# Reading a nanobody interface, one mutant at a time

Let's begin with a glutamate. It sits on a strand of our target, a protease inhibitor I42 family protein from Spirosoma, and all three binding loops of our starting nanobody touch it.

Here is the target: MRLQVGEIKEVSLANRGDSSLQLIGTSDNQEVVEVSRPELAPAVDTLQRNQSKPTIFQLKGVTVGTANVVFSEKQASDTGNGQVKKTYVVQVVSK

And here is the starting binder: QVQLVESGGGLVQPGRSLRLSCAASGYSIGNKAMAWYRQAPGKQRELVASIDFDDDTDYADSVKGRFTISRDNGKNTVYLQMNSLKPEDTAVYYCNVLLNDYWGQGTQVTVSS

This is the structural model for those sequences.
């Protein structure tokens, strides 16, 4: 995938509704691509109580270069890497 | 000024199809996680379907296999194809961005014999 410097793309990961599972997004170079997890909009909080809600991560292009971004799902007690859900090779380019 | 305008709703018989559209203005959808929601009378709002920038989709169990979310970034529009409609699908349907709260009037879908 490609990002311009300052551009943000939103990645959605389905939640299984299991509170023991944690969705994690990591960049191997935060100076090139920043990964963050913002809060969902307040209106999503009015959804049915038993409905799973997606998790949104933001990928922001910071500096020209290339970084690998990995999204994983793991047990909170798990010290391993968990199960990989998505992988991106992110190329950040100038505007 | 961000606006999201839903359309394509109507009254249809069970088993029929409808295609909803959500036209965005003042806001580019291509990089965003977009969603369709619905709210039936007397019920809480339900997340129906979502789509991220990479066209990865997710669906509520009640619509899986019958509904398909899609988008056309060139038209800045999100769609919901609703097949095999049931009376339980009767609701006002809204589109929105998952990280913001820009609710419009929605579009009414009524499925009745």
């Amino acid at each position: 995938m490609r990002l311009q410097v300052g551009e943000i793309k939103e990645v959605s990961l389905a939640n299984r509704g299991d509170s023991s599972l944690q969705l994690i997004g990591t960049s191997d170079n935060q100076e090139v691509v920043e990964v963050s997890r913002p809060e969902l909009a307040p209106a999503v909080d009015t959804l049915q109580r038993n409905q799973s809600k997606p998790t949104i991560f933001q990928l922001k292009g910071v500096t020209v270069g290339t970084a690998n971004v990995v999204f994983s799902e793991k047990q909170a007690s798990d010290t391993g890497n968990g199960q990989v859900k998505k992988t991106y090779v992110v190329q950040v380019v100038s505007k | 000024q961000v606006q999201l305008v839903e359309s394509g709703g109507g009254l249809v018989q069970p088993g029929r199809s409808l295609r909803l559209s959500c036209a965005a203005s003042g806001y580019s959808i291509g990089n965003k996680a977009m969603a369709w929601y619905r709210q039936a009378p007397g019920k809480q709002r339900e997340l129906v379907a979502s789509i991220d920038f990479d066209d990865d989709t997710d669906y509520a169990d009640s619509v899986k296999g019958r509904f398909t979310i899609s988008r056309d970034n060139g038209k800045n529009t999100v769609y919901l194809q609703m097949n095999s409609l049931k009376p339980e699908d009767t609701a006002v349907y809204y589109c929105n961005v998952l990280l913001n709260d820009y609710w419009g009037q929605g579009t009414q879908v009524t499925v009745s014999s």

That glutamate is target Glu10; numbering runs sequentially along each chain, without an antibody scheme. Every structure and binding outcome here is a computational estimate, and none has been measured. Each mutant carries changes to the binder and faces the incumbent, the best design so far.

## 1. p.Ala33Val + p.Asp58Phe

Binder Ala33, in CDR1, makes a backbone hydrogen bond to target Glu10, while Asp58, in CDR2, rests against target Ala14. With both changes, predicted binding is stronger, and this mutant becomes the incumbent.

Val33 keeps the bond and packs against target Glu10, Ser12 and Ile56. Phe58 lies along target Ser52, Lys53 and Pro54. Burying more nonpolar surface probably helps, though we cannot divide the credit.

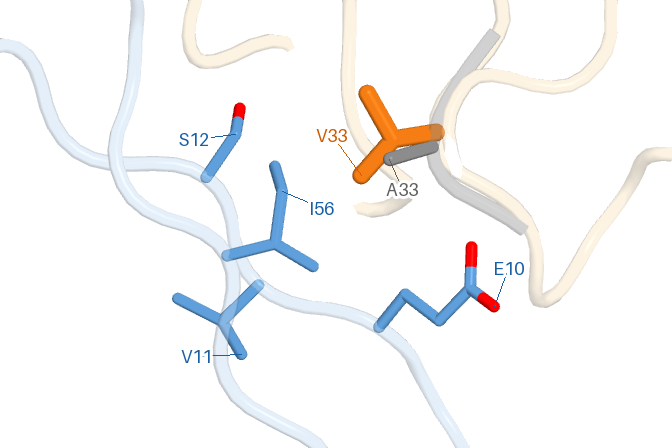
Here p.Ala33Val appears with the old side chain gray, the new one orange, and target Glu10, Val11, Ser12 and Ile56 blue. Only one of the repeated predictions is pictured each time, with dashes for its possible hydrogen bonds; only those that persist from model to model count as bonds in the text.

## 2. p.Asn31Leu + p.Leu98Ser

In CDR1, Asn31 hydrogen-bonds to target Glu7 and Lys9; in CDR3, Leu98 touches target Val44 and Ile56. The mutant underperforms in silico.

Leu31 keeps a backbone bond to target Glu10 but cannot form side-chain hydrogen bonds. Ser98 exchanges its packing for a bond to that glutamate. Either loss could explain the result.

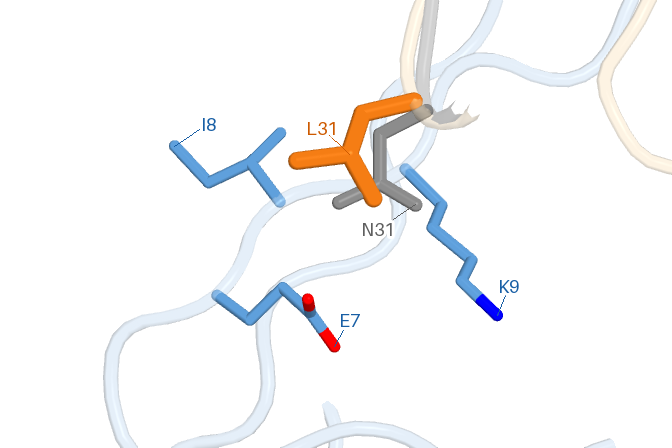
We see p.Asn31Leu beside target Glu7, Ile8 and Lys9.

## 3. p.Asp54Glu + p.Phe58Leu

Asp54, in CDR2, forms a salt bridge with target Lys86 and a hydrogen bond with Tyr88. Binder Phe58 covers target residues 52 to 54. Predicted binding is much weaker.

Glu54 retains the charge but loses both polar contacts, suggesting that length matters. Leu58 touches target Ala14 and Pro54, leaving Ser52 and Lys53 behind.

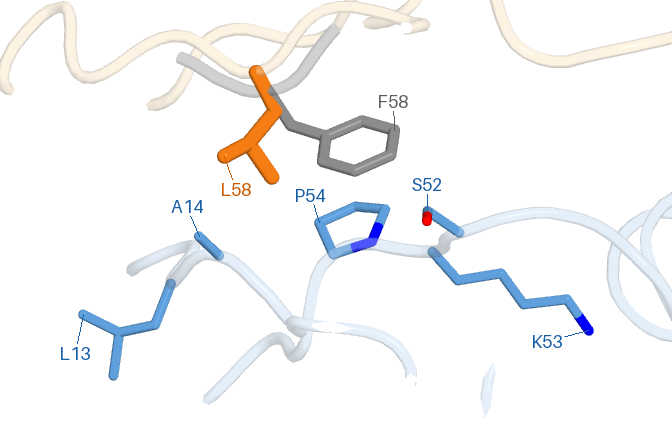
Target Ala14, Ser52, Lys53 and Pro54 surround p.Phe58Leu.

## 4. p.Asn31Tyr + p.Asp52Pro

Binder Asn31 bonds to target Glu7 and Lys9. Asp52, in CDR2, sits against target Val11 and Ser12, hydrogen-bonding to the serine's backbone. This pair is expected to hurt badly.

Both replacements still pack, but those hydrogen bonds disappear, and packing is apparently a poor substitute. Proline may also strain the loop.

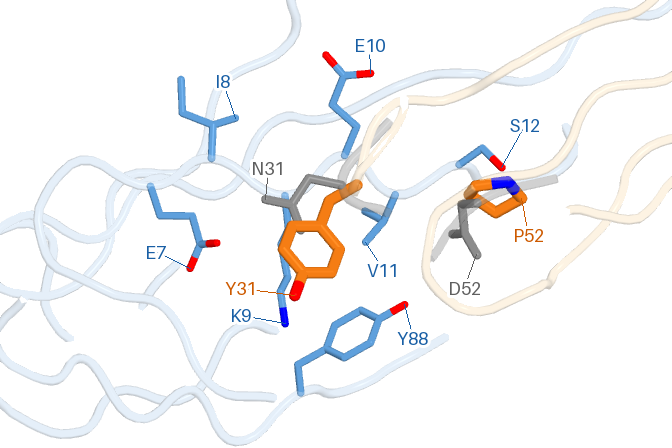
The changes p.Asn31Tyr + p.Asp52Pro appear along target Glu7 through Ser12.

## 5. p.Phe53His + p.Asp54Ile

CDR2's Phe53 nestles against target Met1, Lys9 and Tyr88, while its neighbor Asp54 engages target Lys86 and Tyr88. In silico, the mutant underperforms by a wide margin.

His53 gains a bond to the backbone of target Glu10 but leaves Tyr88. Ile54 touches that tyrosine without either polar contact. One new bond probably cannot repay those losses.

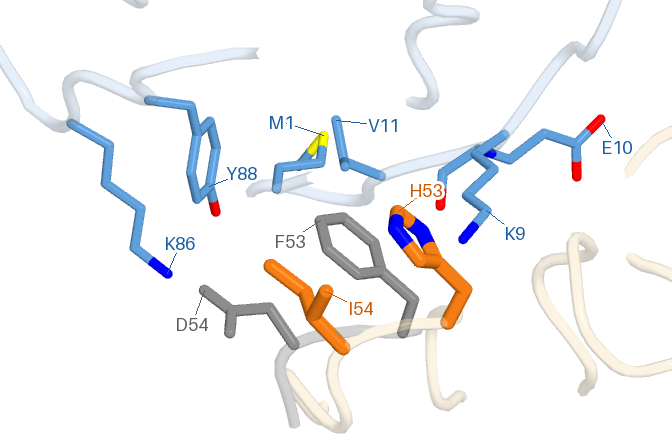
This view shows p.Phe53His + p.Asp54Ile with target Met1, Lys9, Glu10, Lys86 and Tyr88.

## 6. p.Val33Ile + p.Asp54Tyr

Binder Val33 fits among target Glu10, Ser12 and Ile56, and binder Asp54 pairs with target Lys86. The prediction is for far weaker binding.

No reliable bound arrangement emerges, so we have no contacts to interpret. Crowding at 33 and lost charge at 54 are only guesses.

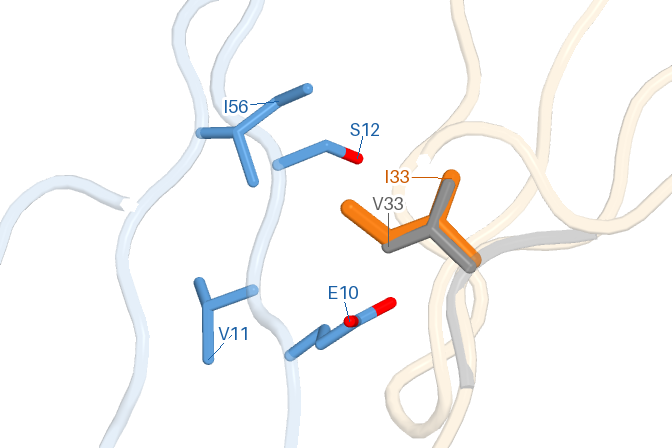
Here is p.Val33Ile among target Glu10, Val11, Ser12 and Ile56.

## 7. p.Asp56Tyr + p.Phe58Arg

Asp56 supplies CDR2's second salt bridge to target Lys86, and binder Phe58 lies over target Ser52 to Pro54. Together, the changes are expected to hurt substantially.

Tyr56 merely leans on the lysine, while Arg58 turns to hydrogen-bond with target Ser12. The lost charge pair and ring packing plausibly outweigh the new bonds.

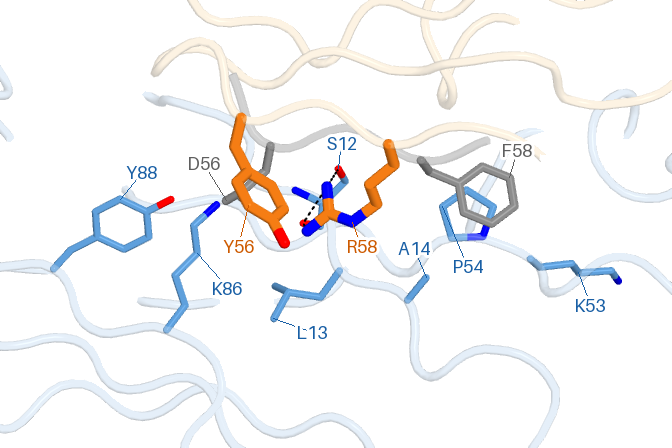
Target Ser12, Leu13, Pro54 and Lys86 accompany p.Asp56Tyr + p.Phe58Arg.

## 8. p.Asp52Thr + p.Leu98Phe

Recall that binder Asp52 bonds to the backbone of target Ser12, and binder Leu98 contacts target Val44 and Ile56. Predicted binding comes out much weaker.

Thr52 packs without the bond, and Phe98 shifts from target Val44 to Pro54 while keeping Ile56. The missing bond is one suspect, the bulkier ring another.

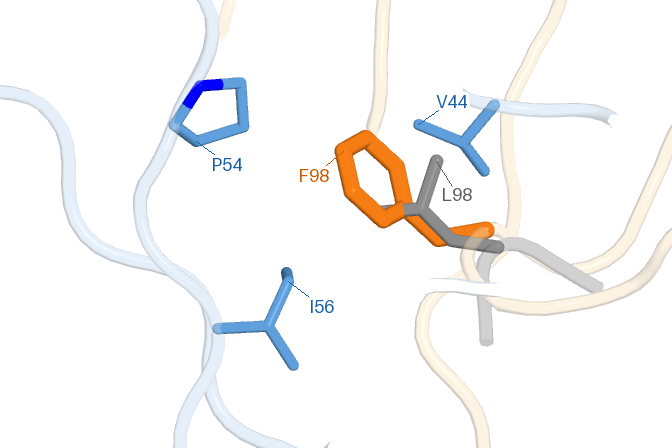
We see p.Leu98Phe with target Val44, Pro54 and Ile56.

## 9. p.Asn31Arg + p.Phe53Lys

Binder Asn31 and Phe53 both touch target Lys9. This mutant underperforms severely in silico.

Its placement is too uncertain to give us contacts. Two new positive charges near that lysine might be repelled.

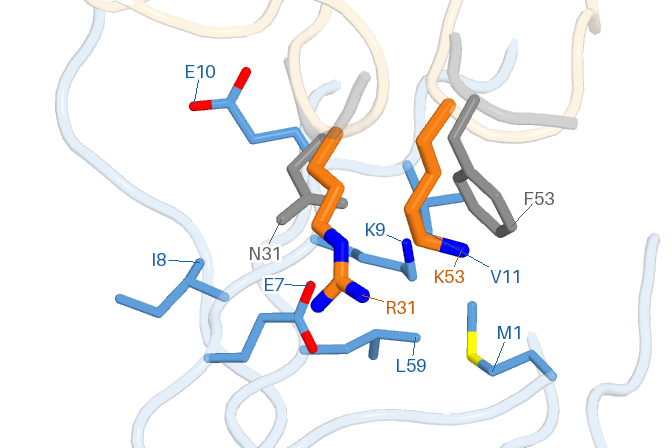
Laid onto the incumbent's pose, p.Asn31Arg + p.Phe53Lys appears near target Met1, Glu7 and Lys9.

## 10. p.Asn31Ser + p.Phe53Leu

In the incumbent, Asn31 bonds to target Glu7 and Lys9, and the Phe53 ring reaches target Tyr88. With these smaller residues, predicted binding is far weaker.

Ser31 loses both bonds, and Leu53 touches target Val11 in place of Tyr88. Both may lack the reach. Target Lys86 also swaps binder Asp54 for Asp52 as a partner.

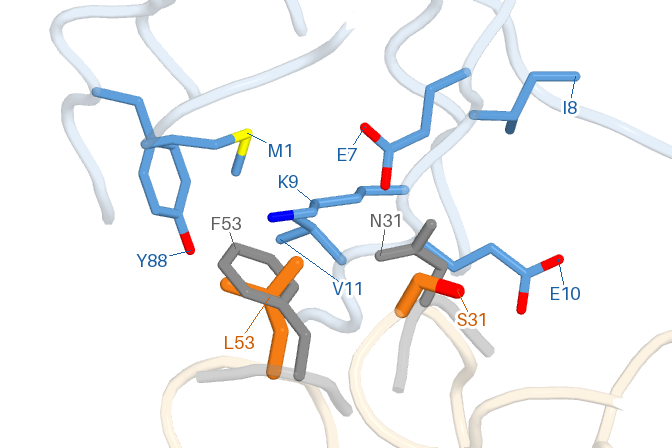
Target Met1, Glu7, Lys9, Val11 and Tyr88 frame p.Asn31Ser + p.Phe53Leu.

## 11. p.Asp52Asn + p.Phe53Ser

Between them, binder Asp52 and Phe53 cover target Met1, Lys9, Val11, Ser12 and Tyr88. Replacing both is expected to hurt greatly.

We get no trustworthy pose. Removing the ring could leave nonpolar surface uncovered, but no contacts confirm that.

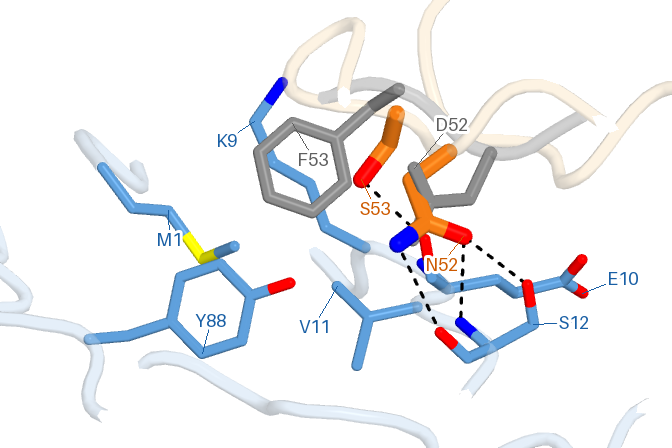
Here p.Asp52Asn + p.Phe53Ser is drawn with target Met1, Lys9, Ser12 and Tyr88.

## 12. p.Val33Asp + p.Leu98Val

Binder Val33 and Leu98 share target Ile56, and the valine also meets target Glu10. The mutant falls far short of the incumbent in silico.

Again the complex is uncertain. We can only infer that a carboxylate sits poorly between a glutamate and an isoleucine.

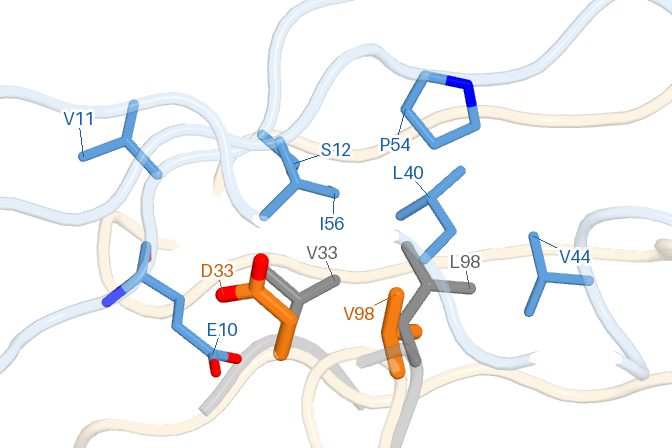
Superimposed on the incumbent's pose, p.Val33Asp + p.Leu98Val appears with target Glu10, Val44 and Ile56.

## 13. p.Asp52Glu + p.Leu98Ile

Now consider two conservative changes, where binder Asp52 meets target Ser12 and binder Leu98 meets target Val44 and Ile56. Predicted binding is sharply weaker.

Glu52 abandons the serine for target Lys86 and Tyr88, while binder Asp54 loses its salt bridge. The longer acid may compete with its neighbor. Ile98, meanwhile, only grazes the target.

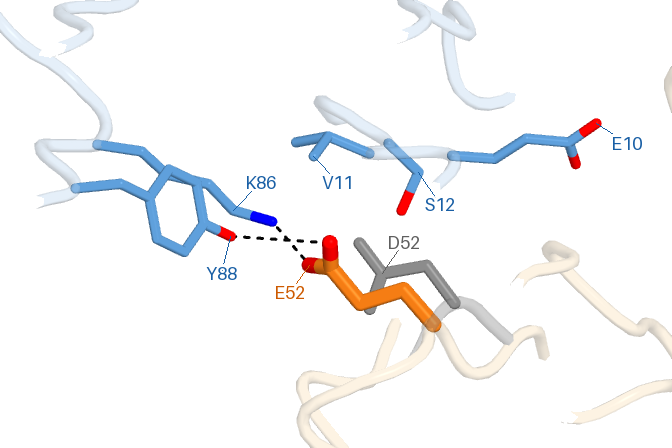
This close-up shows p.Asp52Glu with target Val11, Ser12, Lys86 and Tyr88.

## 14. p.Ser50Tyr + p.Leu99Phe

Ser50, in CDR2, just brushes target Ser12 and Pro54. Leu99, in CDR3, sits among target Glu10, Pro38, Leu40 and Ile56. These changes are expected to hurt considerably.

Tyr50 packs against both its neighbors, but Phe99 keeps only target Ile56, and binder Phe58 loses some packing. The added rings are probably too bulky to seat together.

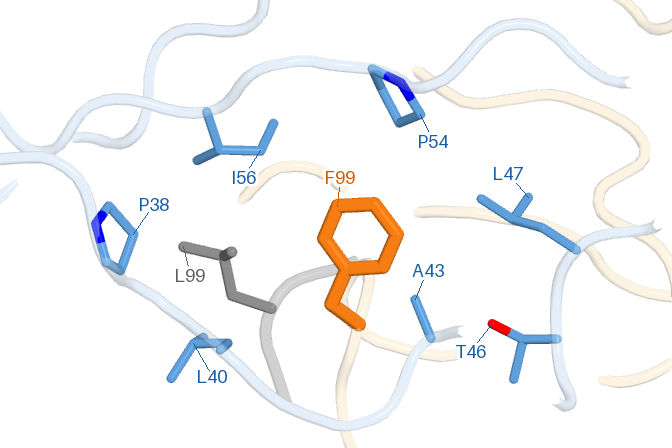
Target Pro38, Leu40 and Ile56 are drawn around p.Leu99Phe.

## 15. p.Phe53Glu + p.Phe58Tyr

Binder Phe53 contacts target Met1, Lys9 and Tyr88; binder Phe58 contacts target Ser52 to Pro54. In silico, this mutant underperforms heavily.

Glu53 forms a salt bridge with target Lys9 but gives up Met1 and Tyr88. Tyr58 bonds to the backbone of target Ser52 and leaves Lys53. Binder Asn31 and Asp54 lose their bonds to the target lysines, so the new polar contacts seem to come at too high a price.

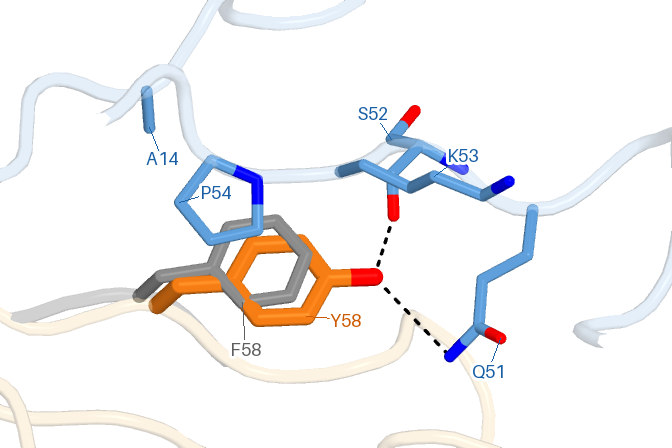
We see p.Phe58Tyr beside target Ser52, Lys53 and Pro54.

## 16. p.Leu98Pro + p.Asn100Arg

Our incumbent is still mutant 1. Its Leu98 touches target Val44 and Ile56, while Asn100, also in CDR3, scarcely reaches target Ala41. Predicted binding is stronger, and we keep both changes.

Pro98 retains target Ile56 and makes a backbone-to-backbone hydrogen bond with Ala41. Binder Phe53 regains its backbone bond to target Glu10. Proline may steady the loop, but Arg100 could also contribute, although it only skims target Ala41 and Val44.

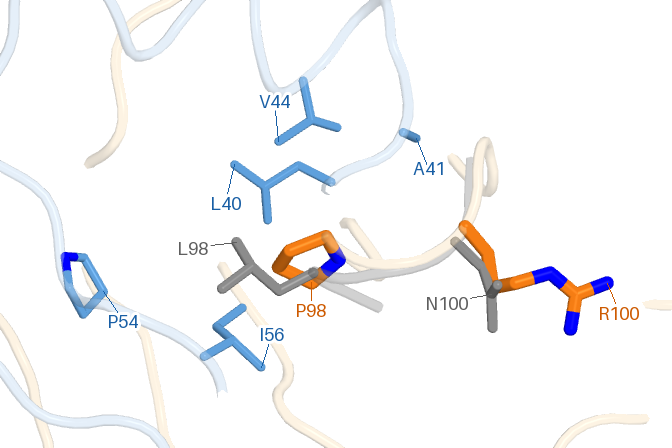
Here p.Leu98Pro + p.Asn100Arg appears with target Ala41, Val44 and Ile56.

## What this target wants

The best design carries p.Ala33Val + p.Asp58Phe + p.Leu98Pro + p.Asn100Arg, and its predicted binding is much stronger than the starting binder's.

Its sequence is: QVQLVESGGGLVQPGRSLRLSCAASGYSIGNKVMAWYRQAPGKQRELVASIDFDDDTFYADSVKGRFTISRDNGKNTVYLQMNSLKPEDTAVYYCNVPLRDYWGQGTQVTVSS

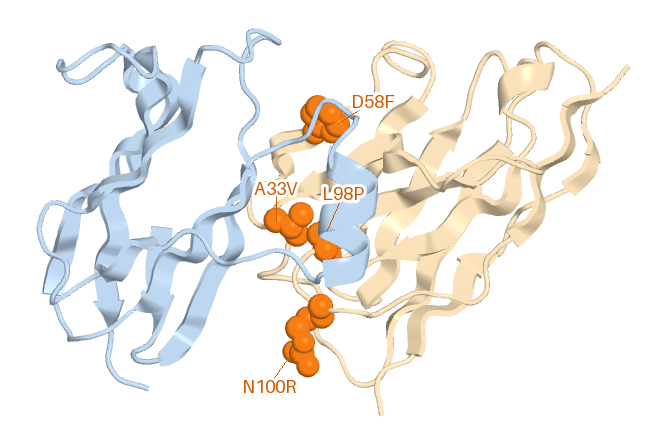
The whole complex shows the target in pale blue, the binder in pale orange, and side chains that differ from the start as orange spheres.

Because changes come in pairs, our lessons about single positions are inferences. Along the target's Glu10 strand, the predictions favor a binder with hydrogen-bonding Asn31 and Asp52, compact nonpolar Val33, and aromatic Phe53. They favor short acids at binder positions 54 and 56, facing target Lys86, and phenylalanine at 58, over target Pro54. In CDR3, they favor Pro98 together with Arg100, and leucine at 99 against target Pro38, Leu40 and Ile56.

The predictions disfavor mutants that replace either CDR2 phenylalanine, lengthen or neutralize that loop's contacting aspartates, or put rings at 98 or 99. So avoid trading an established contact for a new hydrogen bond or salt bridge on the assumption that it will pay: here, that exchange repeatedly accompanies weaker predicted binding.